Side-chain swaps in a minibinder against a DUF4325 domain-containing protein

The target was a DUF4325 domain-containing protein from Gammaproteobacteria, with the sequence: MSIIINVGEEFYPRPAGRFYTDGSHSGQRFREEILVPAISQLGTNDKLIVDFSTVTMAGSSFLEESFGGLIRKRKITKEHLLNILEIITKRKIIKERVYEYINDAKPD

The starting 94-residue minibinder had the sequence: NRLKRKVLRELRRILKKVRRAARRRLGREELERLERRLLRAIRDVLREVRREGDMELMDSLFSVASQIQEMPKGYMTPEQVAKEIRKDIRRLEQ

A model of the two together, with the target as the first chain:
């Protein structure tokens, strides 16, 4: 079953920071506590829909650690992530950054 | 497209100042002062962009503003912020 994550309502409307030590709503926390569990629950042909429509601001460090970190730290392949991921946003730049960070990321 | 060129000129000026901050290894208080100056410059240009209703230019200005705000918080170094601003400039140039 495809999974929809409303970032602003289920996480925070202004996520920022990279690591747990940067604050309560950082990219490391979003990745480890929300994205990874959701990805592990997807079935074949399911989508992970990450909805930023209720987010007023999302920091670059948050986006890179959340999505680039899936590849760097959790070893999810770019091909798999791009196949399952859909981004909903009122701000085109958020979607562009997420895909750029995914494409730029390399496994650690 | 005159407005886009004006925005690009401002972003390039901002990029130059952020790169200088990286080379000078400014401390937190100096970065906070730089942040306030750069956000004021962005606000001035954003007023004109908002009046024209250009959502893509508004998004780019908000993007750069958010990156500048991460600098004094320590979420990104000035060098990392400069790299992100350059990427934003390239997206607009296409």
């Amino acid at each position: 079953m495809s999974i929809i994550i409303n970032v602003g309502e289920e996480f925070y409307p202004r996520p920022a920071g990279r690591f747990y030590t940067d604050g309560s709503h950082s990219g490391q926390r979003f990745r480890e506590e929300i994205l990874v569990p959701a990805i592990s629950q997807l079935g074949t042909n399911d989508k992970l829909i990450v909805d930023f429509s209720t987010v007023t601001m999302a920091g670059s460090s948050f986006l890179e650690e959340s999505f680039g970190g899936l590849i760097r730290k959790r070893k999810i392949t770019k091909e798999h992530l791009l196949n399952i991921l859909e981004i909903i946003t009122k701000r085109k730049i958020i979607k562009e950054r997420v895909y750029e960070y995914i494409n730029d990321a390399k496994p650690d | 497209n005159r407005l886009k060129r004006k925005v690009l000129r401002e972003l390039r000026r901002i990029l130059k100042k952020v790169r200088r901050a990286a080379r000078r290894r400014l401390g937190r208080e100096e970065l906070e002062r730089l942040e306030r100056r750069l956000l004021r410059a962005i606000r001035d240009v954003l007023r004109e962009v908002r009046r024209e209703g250009d959502m893509e230019l508004m998004d780019s200005l908000f993007s750069v503003a958010s990156q500048i705000q991460e600098m004094p918080k320590g979420y990104m170094t000035p060098e990392q912020v400069a790299k992100e601003i350059r990427k934003d400039i390239r997206r607009l140039e296409q």

All structures and binding effects described here were predicted by computation, and none was measured.

The first variant changed the binder from E to Q at position 56, E to L at position 70 and D to Y at position 88. It ranked far lower than the starting design and could not be placed reliably on the target. E70 had hydrogen-bonded to the backbone and side chain of target S61, which leucine's side chain cannot do. That loss was a plausible cause, since binder E56 and D88 had made little or no contact.

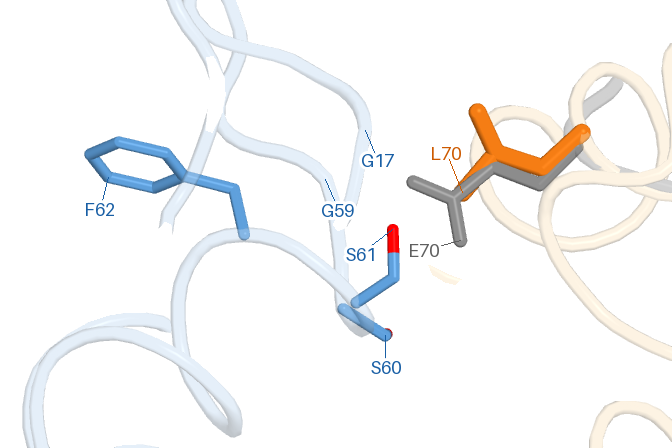
E to L at position 70, overlaid on the earlier pose near target G59, S60 and S61, with the old side chain gray, the new one orange and target residues blue. Each close-up shows one of several predicted models, with close polar atoms joined by dashes; the text goes by what most predictions agree on, which may be fewer bonds.

Swapping F to E at position 62 and M to L at position 76 gave a much poorer predicted binder than the start. F62 had only grazed target R91, while M76 had rested against target S61. No dependable bound structure emerged, and these modest contacts did not explain why.

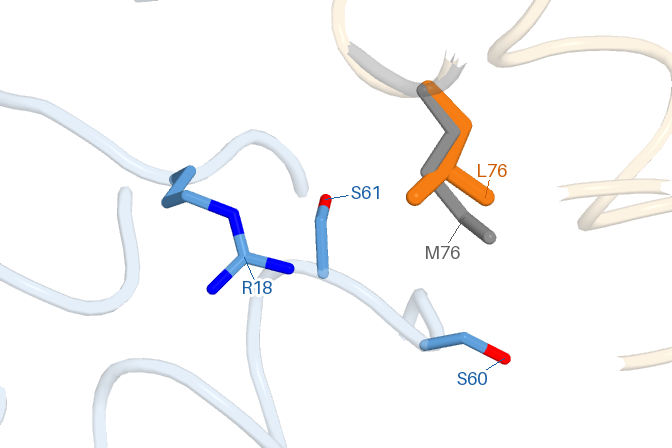
M to L at position 76, beside target R18, S60 and S61.

A variant with D to E at position 59, S to Q at position 63 and S to K at position 66 greatly underperformed the start in silico. D59 had lain against target I93, and S63 had hydrogen-bonded to target R97. Three longer polar side chains may have crowded this face of the binder's third helix, but there was no trustworthy complex to inspect.

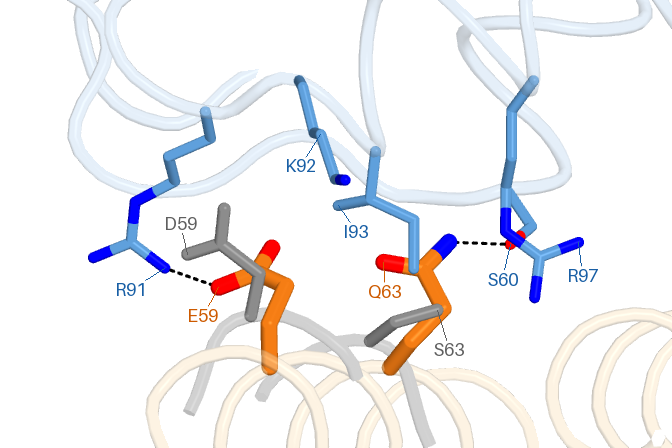
S to Q at position 63 and D to E at position 59, near target I93 and R97.

The swaps S to T at position 60, Q to N at position 67 and M to L at position 76 ranked higher, giving a new best design so far. The shorter amide of N67 kept the hydrogen bond to target S60 and added one to its backbone, possibly seating the helix better. L76 still touched target S61, and T60 made no lasting contact. Target R97 lost a hydrogen bond to binder S63 but gained a salt bridge to binder D88.

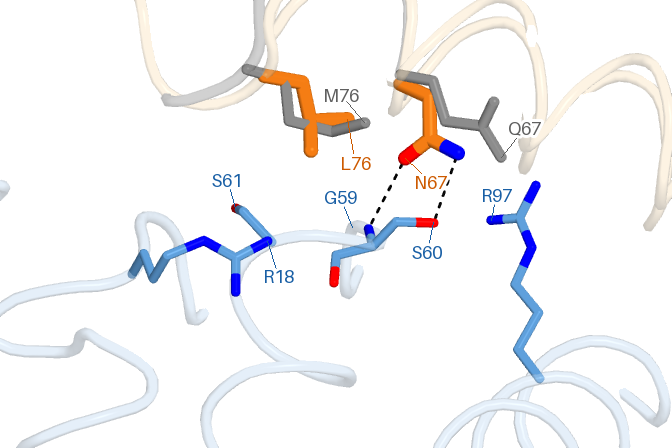
Q to N at position 67 and M to L at position 76, near target S60 and S61.

On that background, N to Q at position 67, E to N at position 70 and Y to R at position 75 were predicted to diminish binding sharply. The binder's placement became uncertain. The swaps had altered the hydrogen-bond partners of target S60 and S61 and removed a ring lying on target A16, G17 and D22, and any of these changes could have mattered.

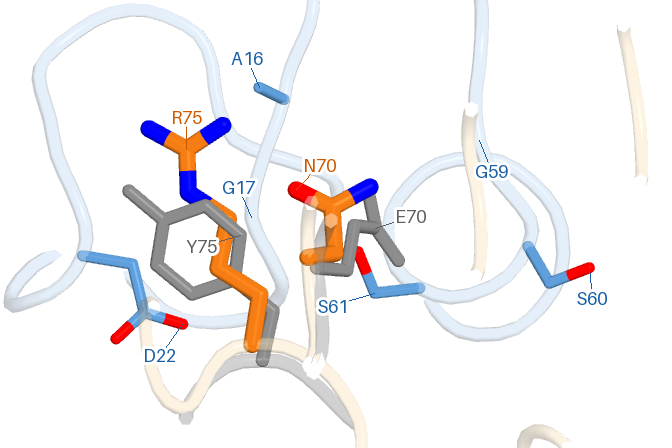
Y to R at position 75 and E to N at position 70, overlaid on the earlier pose near target A16, D22 and S61.

Combining E to L at position 70 with L to M at position 76 ranked far below the best design so far, with no credible docked arrangement. Methionine had been tolerated at the start, so suspicion again fell on losing the glutamate's hydrogen bonds to target S61.

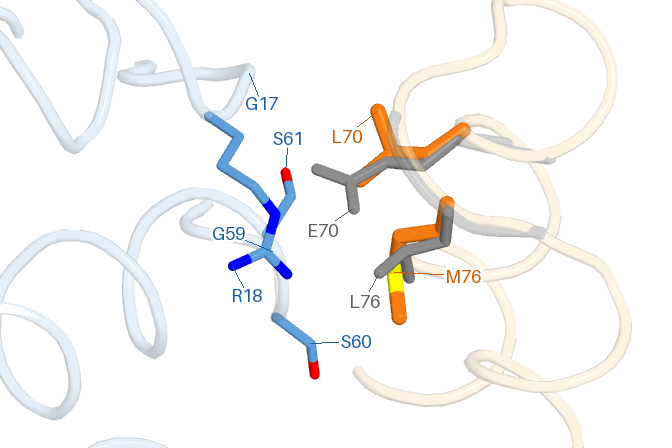
E to L at position 70 and L to M at position 76, overlaid on the earlier pose near target S60 and S61.

Swapping F to E at position 62 and S to F at position 63 was predicted to boost binding greatly, and both swaps were kept. Where serine had touched only target I93, F63 packed against target G59, L63, I93 and R97, apparently filling a largely nonpolar hollow. E62 formed a salt bridge with target R91, although neither swap was tested alone. The design now held both swaps of the second variant, suggesting that their effect depended on the surrounding residues.

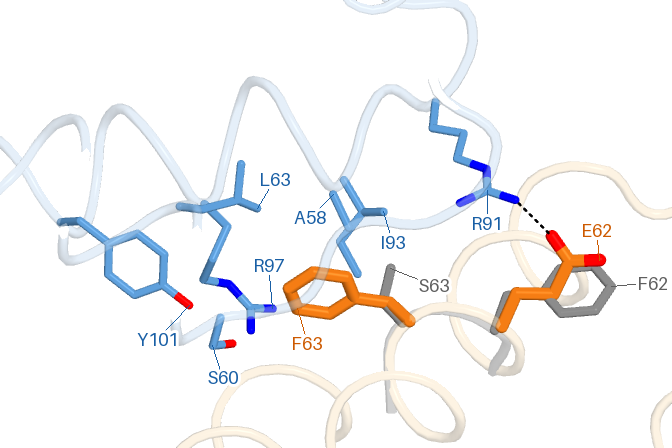
S to F at position 63 and F to E at position 62, near target L63, R91, I93 and R97.

The next variant carried D to N at position 59, L to A at position 76 and K to P at position 87, and ranked much lower. N59 still met target R91, but alanine gave up most of leucine's packing on target S60 and S61. Proline forfeited a salt bridge to target D104 and, lacking a backbone amide hydrogen, may have distorted the binder's fourth helix.

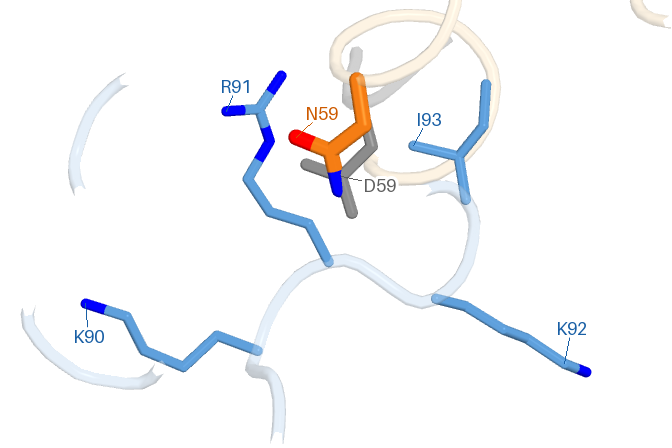
D to N at position 59, near target R91 and I93.

With S to T at position 66, Q to E at position 80 and K to R at position 87, the binder outperformed the best design so far in silico and replaced it. T66, with its extra methyl group, settled against target M57, which serine had only brushed. E80 gave a previously idle position a salt bridge to target R18. The broad guanidinium group of R87 paired with target E100 as well as D104, and the residue added packing on target Y101. Each swap could have contributed.

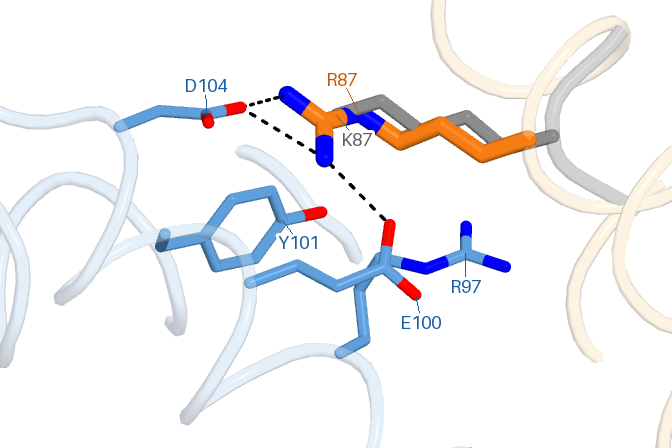
K to R at position 87, near target R97, E100, Y101 and D104.

Introducing D to W at position 59 and E to W at position 84 produced a poorer predicted binder. Both rings found surface to cover, but the binder shifted. D59's salt bridge to target R91 disappeared, as did E84's polar bonds to target S60, R97 and Y101. Bulk seemed an inadequate substitute for these specific pairings.

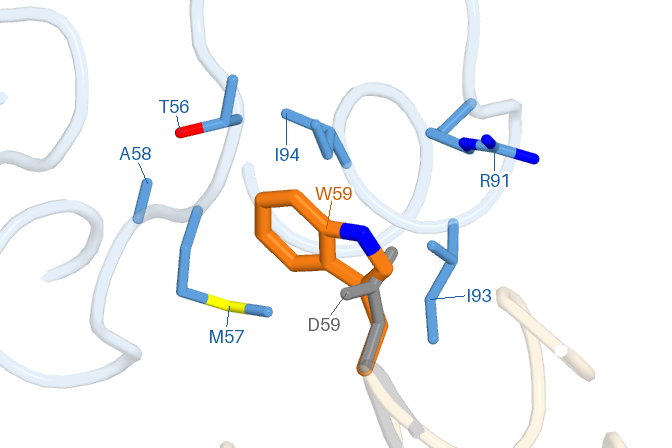
D to W at position 59, with the old binder overlaid on the new pose, near target M57, R91 and I93.

The variant with F to I at position 63, E to Y at position 70 and L to T at position 76 ranked far lower. Isoleucine retained target I93 and R97 but did not reach target G59 or L63. Y70 exchanged the hydrogen bonds to target S61 for nearby packing, and a new bond from T76 to that serine apparently did not compensate.

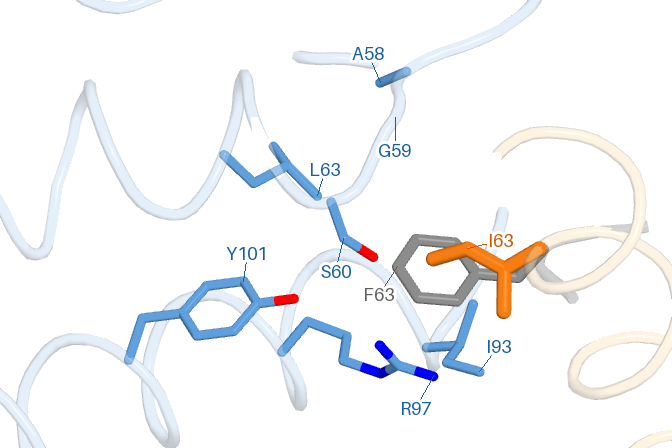
F to I at position 63, among target G59, L63, I93 and R97.

Changing L to F at position 76 and D to E at position 88 was predicted to diminish binding substantially. F76 extended to target R18, and E88 kept the salt bridge to target R97. However, binder F63 lost touch with target G59 and L63, so the larger side chains may have levered it out of its hollow.

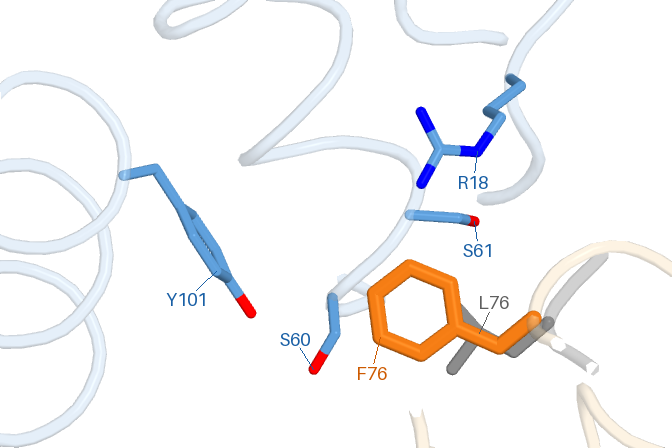
L to F at position 76, beside target R18, S60 and S61.

Together, F to W at position 63, D to H at position 88 and R to N at position 91 underperformed heavily in silico. Tryptophan sat differently, leaving target G59 and R97 for other neighbours. H88 offered target R97 a hydrogen bond in place of a salt bridge, and N91 lost arginine's contacts with target I93 and E96. Both altered shape and lost charge pairs were plausible causes.

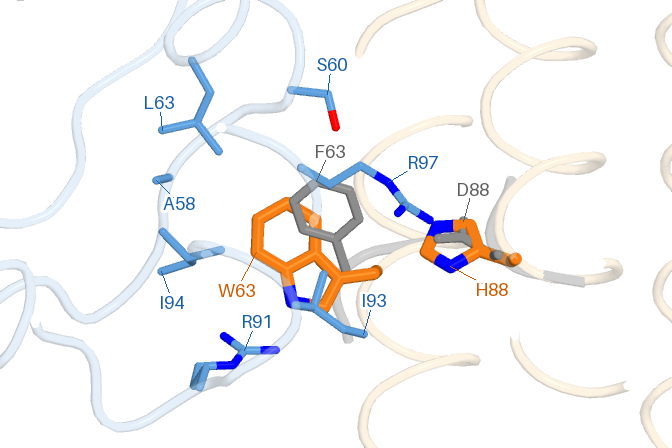
F to W at position 63 and D to H at position 88, near target L63, I93 and R97.

A variant pairing N to A at position 67 with R to E at position 91 was a far poorer predicted binder. Alanine could not keep the hydrogen bonds to target S60. E91 placed a negative charge beside target E96 and E100, probably turning attraction into repulsion.

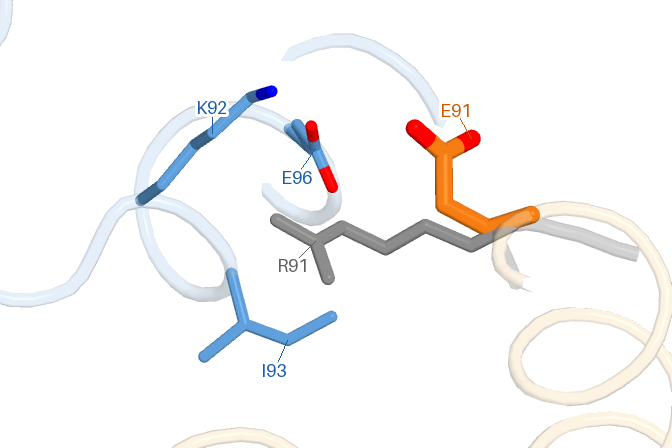
R to E at position 91, near target K92, I93 and E96.

Swapping E to R at position 62 and E to K at position 70 ranked lower than the best design so far. E62 had by then only slight contact with target R91, but arginine brought a like charge close to it. K70 lost the bonds to target S61, consistent with that site preferring a hydrogen-bond acceptor.

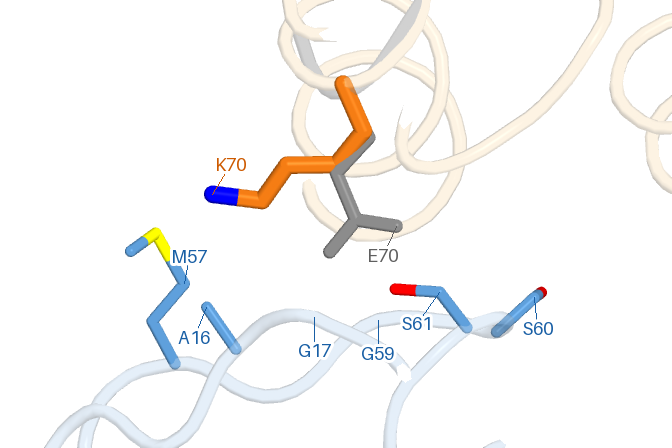
E to K at position 70, near target A16, M57 and S61.

The swaps E to S at position 62 and N to K at position 67 were predicted to diminish binding markedly. Position 62 had little contact to lose, making lysine the likelier cause. It touched target S60 without asparagine's hydrogen bonds and carried a positive charge close to target R97.

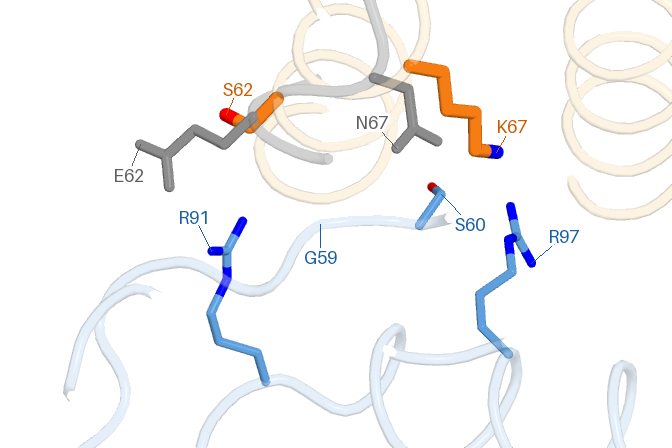
N to K at position 67 and E to S at position 62, near target S60, R91 and R97.

A variant with E to V at position 70, R to E at position 87 and D to Y at position 88 ranked far lower, and its bound position was unresolved. It removed the partners of target S61 and R97, and put an acid where arginine had paired with target E100 and D104. These changes probably compounded one another.

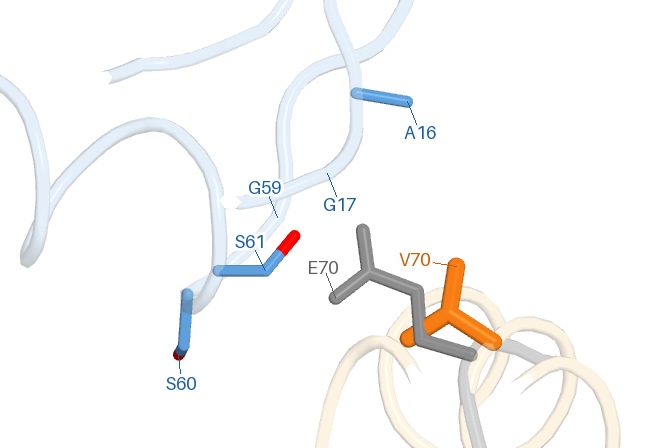
E to V at position 70, overlaid on the earlier pose near target G59, S60 and S61.

The best design overall was the ninth variant, which carried T60, E62, F63, T66, N67, L76, E80 and R87 and ranked far higher than the start. Its sequence was: NRLKRKVLRELRRILKKVRRAARRRLGREELERLERRLLRAIRDVLREVRREGDMELMDTLEFVATNIQEMPKGYLTPEEVAKEIRRDIRRLEQ

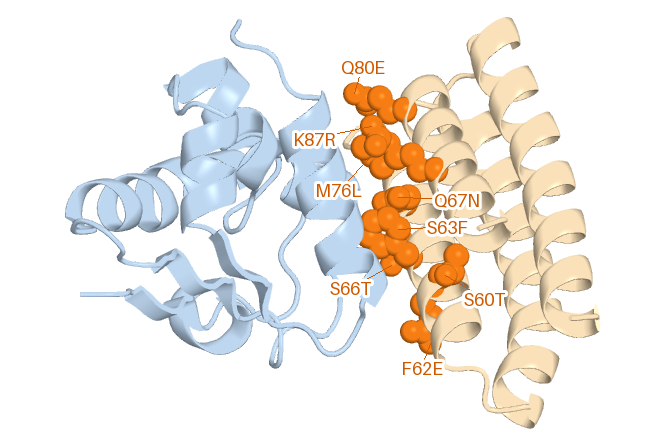
The final complex, with the target pale blue, the binder pale orange and side chains that differ from the start as orange spheres.

The predictions favored an interface built from two binder helices and the loop between them, although swaps were always grouped and individual roles remained inferences. On the third helix, they favored phenylalanine at position 63 against target G59, L63, I93 and R97, a short amide at 67 for target S60, and glutamate at 70 for target S61. Binder D59 paired with target R91, and threonines at 60 and 66 added packing. In the loop, tyrosine at 75 suited target A16, G17 and D22, while leucine at 76 covered the two target serines.

On the fourth helix, the predictions favored complementary charges: acids at 80, 84 and 88 facing target R18 and R97, and arginines at 87 and 91 facing target E96, E100 and D104. They disfavored variants that replaced binder E70, exchanged binder F63 for isoleucine or tryptophan, added large rings at 59, 76 or 84, put proline in the helix, or brought like charges together.